# Side-chain swaps in a minibinder against a Bacillus DUF1877 protein

The starting design is an 89-residue helical minibinder that rests its fourth and fifth helices against the target, a DUF1877 domain-containing protein from Bacillus.

Target sequence: MGMIGQYILVTDEELSKLKNNELDIYFKESDLDIDKSWQLLHFILCGEIGGGEPPLGHVVPLNDSIIDNDSLGTFYLTASEVEEAYSAIQDLNADDFKKMYNFHDLMDEQLYPLVENDDSDEIFEYTYSYFLEIKNLYKQAVSNKQSVIFFIL

Starting binder: MTLIEEFDARARAAESPEEFREAVLRFVREFAAANGRDYEAYEEELRAALERAVYEEDYIPLFKVLFQMGLPTKEKFRIFRAFQNFHAR

Predicted starting complex, target first:
């Protein structure tokens, strides 16, 4: 079983209830599943495997705004933080993403879920396709003034 | 060297599950001392969580105890990377 990253879009009220354990993160189906891509994407975008400077560190949030539950981590962003992250990525195309992409660095960092014989072009397409899905999700969240929950199970 | 850099070196050098777990325990103990946390209050739970992580690849108990001890997310995922690399050997 792999460790899968998932996003849910929530209102401010839902976020407050989640932080108080009055709602469970399973109260609705996830809005986006990015599979095992979360550590690779976080590193590509902000150069860290956890933490990382916003706004790029908030695209796959591995921050210290945490909801304590039974997960590998459940992280949240306010609607304002989502807006800032979206502003940073909305105009990044494939060529821009490729400039941040360094396969040798990913392999040297020994990042999950890479294995010895992974192909650089395949990993690029894998990470870039999920980046595009995250961009579309964040566009929706900004339009609806929603907060983001990201969690890994 | 920083605490995390010393951890990375010990974790890479570990030749057994026991040596690897001891590298993690040492790092967490040193973190606790540097940040005024009570390592002994968590040690039993931490050791049990490390057994789950090493032998069952179940990292949730470990991440919960590290969160309760106040480890930042950055340090927790550096520990996670070390586990993934240890299991890949």
């Amino acid at each position: 079983m792999g460790m899968i990253g998932q996003y849910i879009l929530v209102t401010d009220e839902e976020l407050s209830k989640l932080k108080n354990n009055e709602l469970d993160i399973y109260f609705k189906e996830s809005d986006l599943d990015i599979d095992k891509s979360w550590q690779l994407l976080h590193f590509i975008l902000c150069g860290e495997i956890g933490g990382g400077e916003p706004p790029l560190g908030h695209v796959v949030p591995l921050n210290d705004s945490i909801i304590d539950n039974d997960s590998l981590g459940t992280f949240y962003l306010t609607a304002s933080e989502v807006e800032e992250a979206y502003s940073a990525i909305q105009d990044l195309n494939a060529d821009d993403f490729k400039k941040m992409y360094n396969f040798h660095d990913l392999m040297d960092e020994q990042l999950y879920p890479l294995v010895e014989n992974d192909d650089s072009d395949e990993i690029f397409e894998y990470t870039y396709s999920y980046f595009l899905e995250i961009k579309n999700l964040y566009k929706q969240a900004v339009s609806n003034k929603q907060s983001v929950i990201f969690f890994i199970l | 060297m920083t605490l995390i850099e010393e951890f990375d070196a010990r974790a890479r050098a570990a030749e057994s599950p026991e040596e690897f777990r001891e590298a993690v325990l040492r790092f967490v103990r040193e973190f606790a001392a540097a940040n005024g946390r009570d390592y002994e209050a968590y040690e039993e739970e931490l050791r049990a969580a490390l057994e789950r992580a090493v032998y069952e690849e179940d990292y949730i108990p470990l991440f919960k105890v590290l969160f309760q001890m106040g480890l930042p997310t950055k340090e927790k995922f550096r520990i996670f990377r070390a586990f993934q690399n240890f299991h890949a050997r």

Every complex here is modelled, and every outcome is a prediction rather than a measurement.

On binder helix 4, Tyr59, Ile60, Phe63 and Phe67 cover a target stretch from Ile66 to Leu72, while Lys64 forms salt bridges with the target's Asp68 and Asp70. On helix 5, Thr73 hydrogen-bonds to target Asn63 and Asp64, and Phe77 nestles against target Trp38, Leu62, Phe75 and Ile152. The binder's Lys74 and Arg81 pair with the target's Glu48 and Glu109, respectively.

## F63W + K76E + F80Y

Does F63W + K76E + F80Y make the binder–target association less stable?

Yes, it is predicted to be far less stable than with the starting design. Originally, Phe63 touches target Leu72, Lys76 grazes target Ile66, and Phe80 lies against target Met3, Trp38 and Tyr112. The mutant cannot be placed reliably. Larger rings may crowd the interface, but no swap can be singled out.

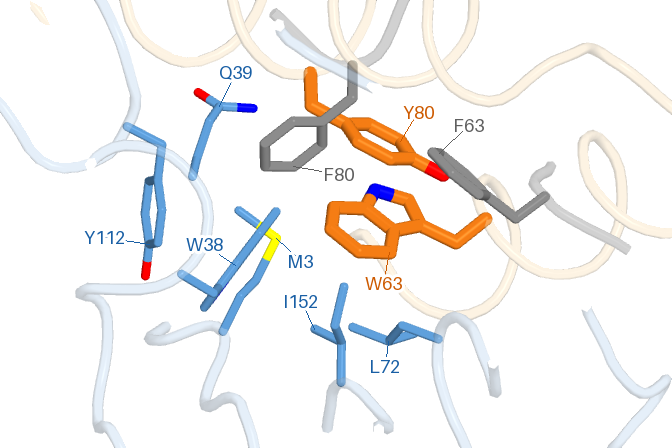
F80Y and F63W, with old side chains gray and new ones orange, sit near target residues in blue, including Met3, Trp38 and Leu72. Only one of the repeated predictions is pictured each time, with dashes for its possible hydrogen bonds; the text counts only contacts that most of the models share.

## Y59D + F80Y + R81Y

Is Y59D + F80Y + R81Y better, worse or the same as the starting design for binding?

Far worse, the prediction says, with no dependable binding arrangement. Asp59 puts a charge where tyrosine covered the target's nonpolar Met3 and Leu72, and Tyr81 cannot keep arginine's salt bridge to target Glu109. Either could be costly, as could the recurring F80Y.

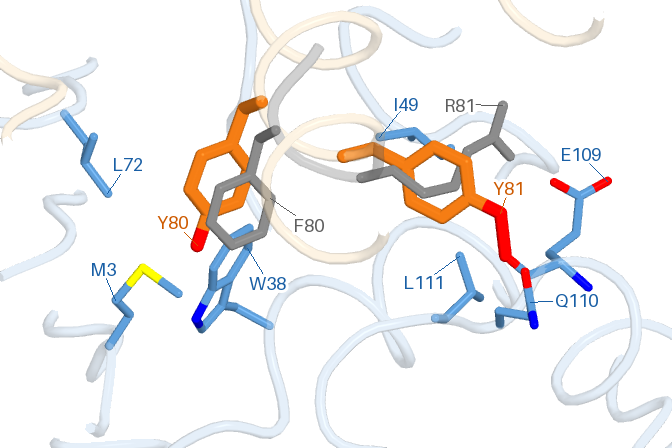
F80Y and R81Y appear with target Met3, Trp38, Ile49 and Glu109.

## F63M

Is F63M an improvement over the starting design?

Yes, predicted binding improves, and this mutant becomes the best design so far. Met63 keeps phenylalanine's contact with target Leu72, and the binder's Ile60 now reaches that leucine too. A flexible hydrophobic chain may let helix 4 settle more snugly than a rigid ring does.

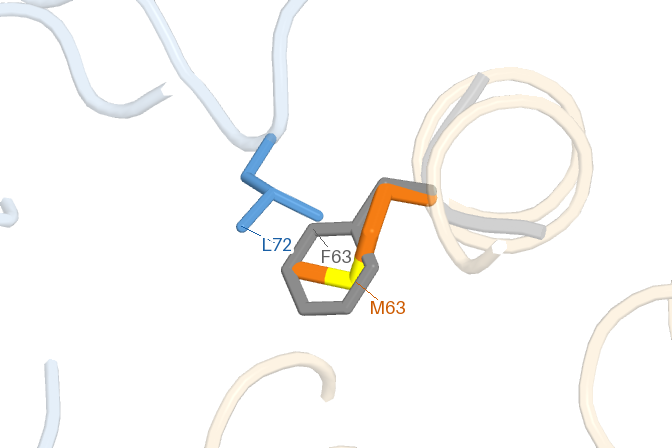
F63M is shown beside target Leu72.

## F31W + Y42H + R78Y

Does F31W + Y42H + R78Y help, hurt or make no difference?

It is predicted to be about neutral, and is not kept. Binder positions 31 and 42, on helices 2 and 3, have no lasting contact with the target before or after. Tyr78 leans on target Ile49 as arginine did, suggesting that this contact needs carbon surface more than charge.

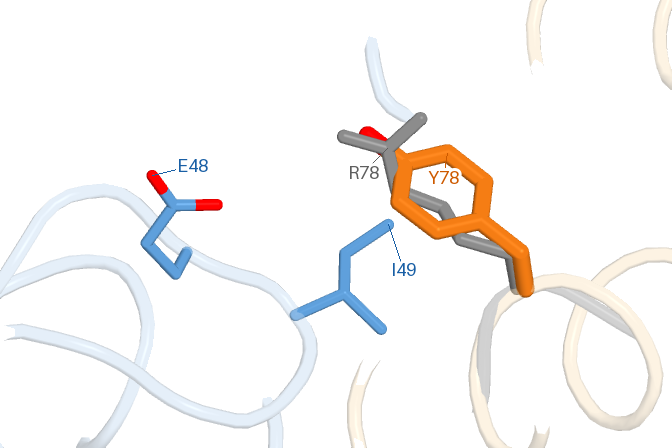
R78Y is drawn with target Glu48 and Ile49.

## Y59F + F67R + T73Y

If the bar is the best design so far, does Y59F + F67R + T73Y clear it?

No, its predicted binding falls far short, and no convincing complex emerges. Thr73 had fitted against target Leu62 and Phe75 while hydrogen-bonding to Asp64 and the Asn63 backbone, a role probably beyond bulky tyrosine. However, the mutant also loses Tyr59's hydroxyl and the ring resting on target Ile66, so the cause is uncertain.

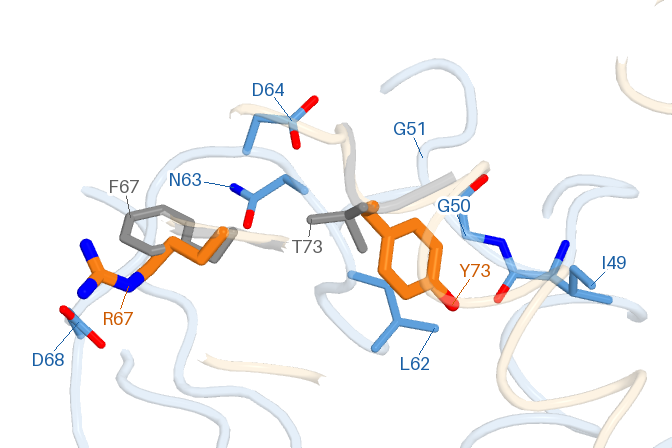
T73Y and F67R are laid onto the earlier design's pose near target Leu62, Asn63, Asp64 and Asp68.

## M63I + K74Y + R81K

Does M63I + K74Y + R81K enhance binding?

No, it sharply reduces predicted binding and leaves the binder's placement unresolved. Tyr74 gives up the charge that paired with target Glu48. Lys81 stays positive but may not match arginine's reach to the side chain and backbone of target Glu109, while branched Ile63 may fit target Leu72 differently. Their separate costs are unknown.

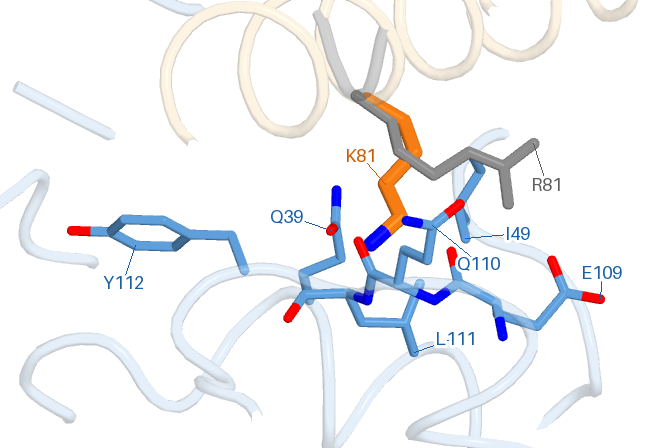
R81K is overlaid on the earlier design's pose, with target Ile49, Glu109 and Gln110.

## T73P

Does T73P destabilize the association?

Yes, the modelled association becomes much less stable. Pro73 touches target Gly50, Gly51, Leu62, Asn63 and Asp64, but threonine's hydrogen bonds and its contact with target Phe75 disappear. Proline has neither a hydroxyl nor a backbone NH to donate, and its new packing apparently cannot compensate.

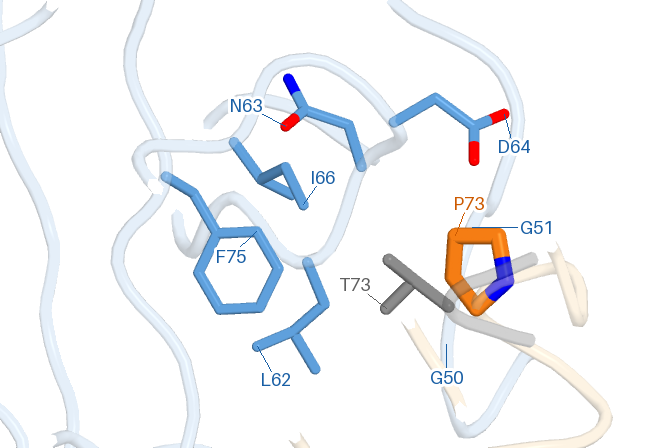
T73P is seen among target Gly50, Gly51, Leu62, Asn63, Asp64 and Phe75.

## F67Y + F80L + Q84V

Is F67Y + F80L + Q84V better, worse or the same as the best design so far?

Better in the prediction, so all three swaps are carried forward with F63M. Tyr67 retains the contacts with target Ile66 and Asp68. Leu80 keeps target Met3 but leaves Trp38, and Val84 only brushes target Tyr112, where glutamine had rested. The binder's Asn85 now hydrogen-bonds to the backbone of target Gln110. Smaller side chains may seat helix 5 more comfortably, though the gain belongs to the set.

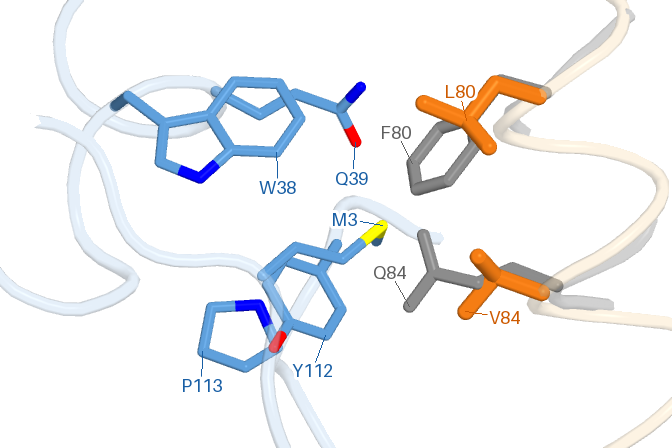
F80L and Q84V are shown with target Met3, Trp38 and Tyr112.

## I60V + Y67F + H87N

Does I60V + Y67F + H87N improve on the best design so far?

No, it is computed to be on par. Val60 still meets target Asp70, Ser71 and Leu72, Phe67 still meets target Ile66 and Asp68, and binder position 87 remains without a steady partner. The hydroxyl of Tyr67 therefore seems dispensable.

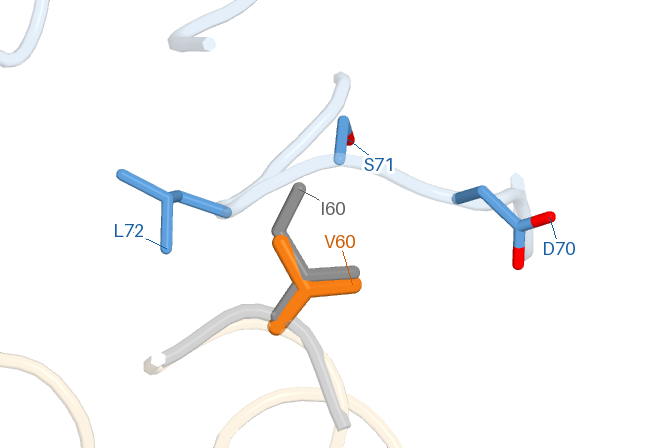
I60V appears beside target Asp70, Ser71 and Leu72.

## E6Q

How does E6Q rate: helpful, harmful or neutral?

Neutral, as predicted binding hardly moves. Neither glutamate nor glutamine at this helix 1 position engages the target consistently, which probably explains why removing the charge matters little.

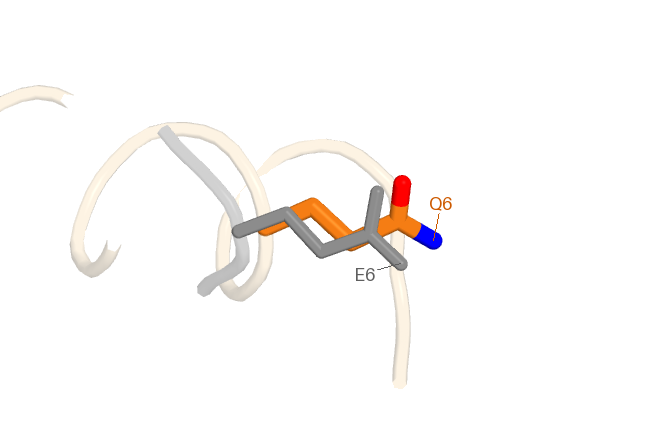
E6Q is shown with no target residue near enough to draw.

## I60V + Y67R + L80F

Is I60V + Y67R + L80F at least as good as the best design so far?

No, it falls short in predicted binding. Arg67 adds a salt bridge to target Asp68 and hydrogen bonds to the backbone of Asn69 and Ser71. Phe80 regains target Trp38, and Val60 keeps isoleucine's partners. These contacts do not explain the decline, though stripping water from arginine or restoring bulk at position 80 could carry a cost.

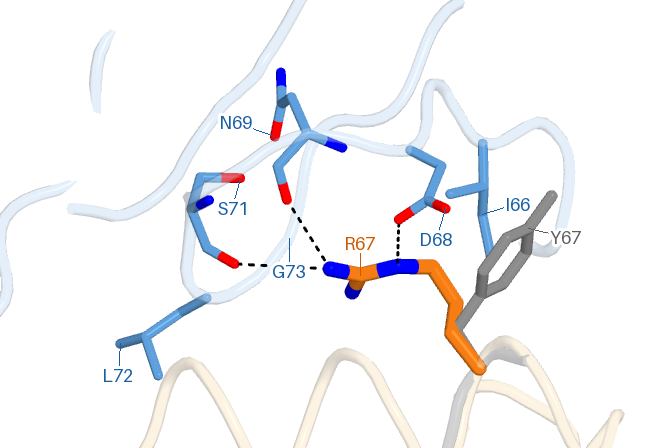
Y67R is drawn with target Ile66, Asp68, Asn69 and Ser71.

## R12W

Does R12W strengthen binding to the target?

No, predicted binding is essentially unaltered. From helix 1, arginine and tryptophan alike only skim target Gln110, so the large ring seems to find little surface to bury.

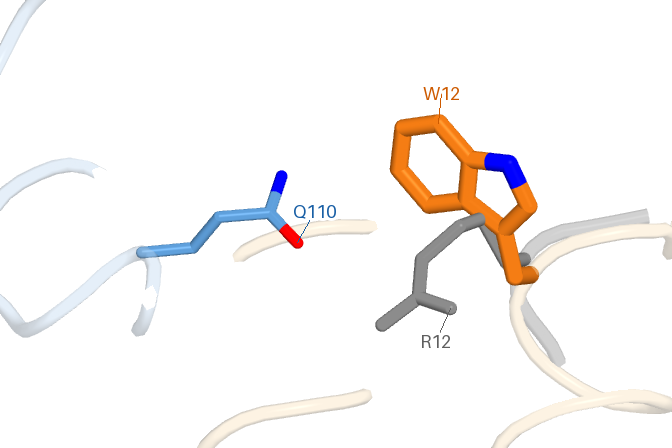
R12W is pictured near target Gln110.

## F77Y + L80F + R81M

Does F77Y + L80F + R81M make the complex less stable?

Yes, computed stability drops. Met81 still touches target Ile49 but loses the salt bridge and backbone hydrogen bond to Glu109. The binder's Arg78 picks up that glutamate, while its Lys74 loses target Glu48. Tyr77 keeps phenylalanine's contacts and hydrogen-bonds to the backbone of target Leu72, and Phe80 adds target Trp38 and Leu72. Disrupted charge pairing and the return of Phe80 are both plausible causes.

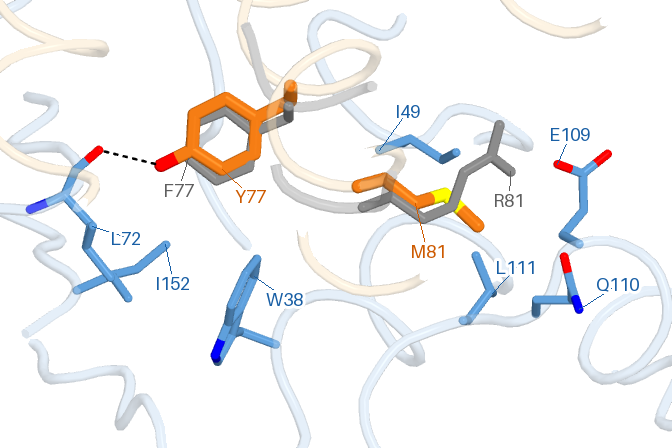
F77Y and R81M appear with target Trp38, Ile49, Leu72 and Glu109.

## R12Q + I60S + K64S

Does R12Q + I60S + K64S bind better, worse or the same as the best design so far?

About the same, by prediction. Ser60 replaces isoleucine's packing with hydrogen bonds to the backbone of target Asp70 and Ser71. Ser64 trades lysine's salt bridges for a hydrogen bond to target Asp68, and Gln12 stays peripheral. This acidic loop appears to accept small polar partners too.

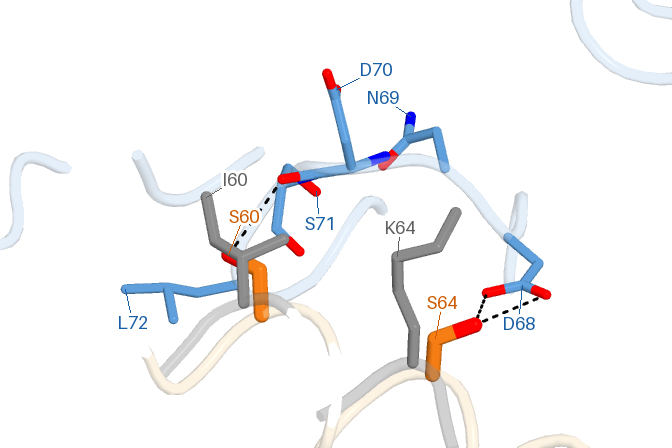
I60S and K64S are shown along target residues Asp68 to Leu72.

## I60V + K64Q + F77Y

Is I60V + K64Q + F77Y a step up from the best design so far?

No, its expected binding is comparable. Val60 preserves the packing, and Gln64 loses the salt bridges but hydrogen-bonds to target Asp70 and the Asn69 backbone. Tyr77 again bonds to the backbone of target Leu72. It seems tolerated, which points toward L80F or R81M in the earlier F77Y mutant's decline.

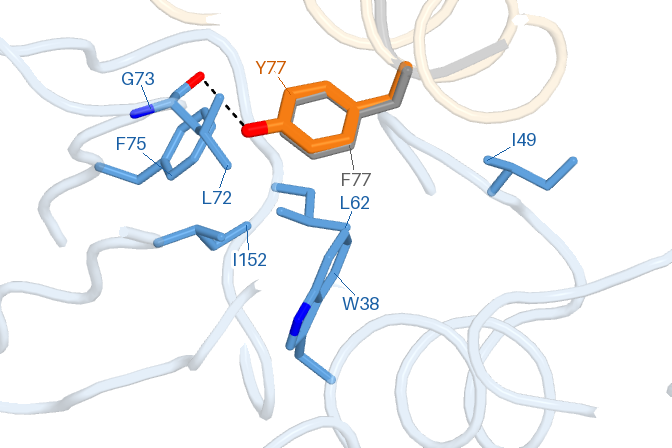
F77Y is seen among target Trp38, Leu62, Leu72, Phe75 and Ile152.

## L80P

Does L80P help, hurt or leave binding as it is?

It hurts predicted binding badly. Pro80 still touches target Met3, but the neighbouring Arg81 loses its packing against target Ile49 and its salt bridge to Glu109. Proline within helix 5 probably distorts the backbone that positions these side chains.

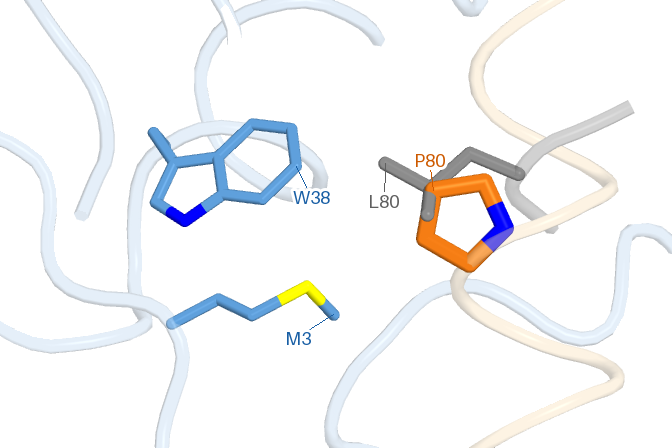
L80P is drawn with target Met3 and Trp38.

## The final design

The best design overall carries F63M + F67Y + F80L + Q84V. It is predicted to bind far better than the starting design, and its interface is modelled with confidence.

Final binder: MTLIEEFDARARAAESPEEFREAVLRFVREFAAANGRDYEAYEEELRAALERAVYEEDYIPLMKVLYQMGLPTKEKFRILRAFVNFHAR

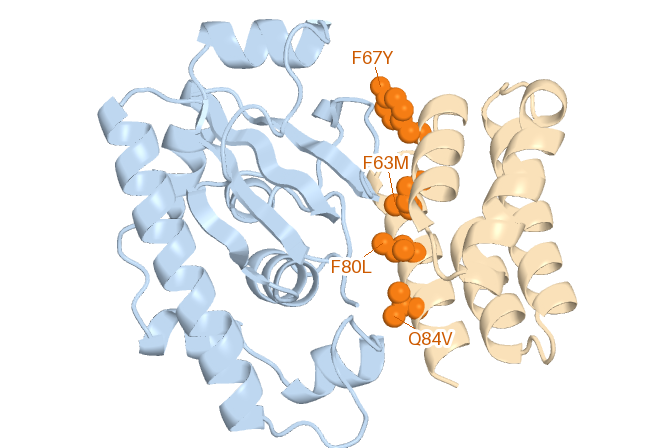
The whole final complex shows the target in pale blue and the binder in pale orange, with side chains that differ from the start as orange spheres.

## What does this target want from a binder?

On binder helix 5, the predictions favor a small hydrogen-bonding threonine at 73 and an aromatic ring at 77 against the target's Trp38, Leu62, Phe75 and Ile152. They also favor keeping Lys74 and Arg81 opposite target Glu48 and Glu109, and using the compact Leu80 and Val84, although that evidence comes from combined swaps.

On helix 4, they favor hydrophobic cover for target Leu72, with methionine preferred to phenylalanine at 63, and either tyrosine or phenylalanine at 67 against target Ile66. Positions 60 and 64 are more forgiving, and the swaps tried away from the interface bring no evident gain.

The clearest things to avoid are prolines at 73 and 80. Aromatic rings at 80 and arginine at 67 also look unfavorable, with less certainty. Extra contacts alone do not ensure better predicted binding: this target seems to reward side chains that fit while leaving helix 5's hydrogen bonds and charge pairs intact.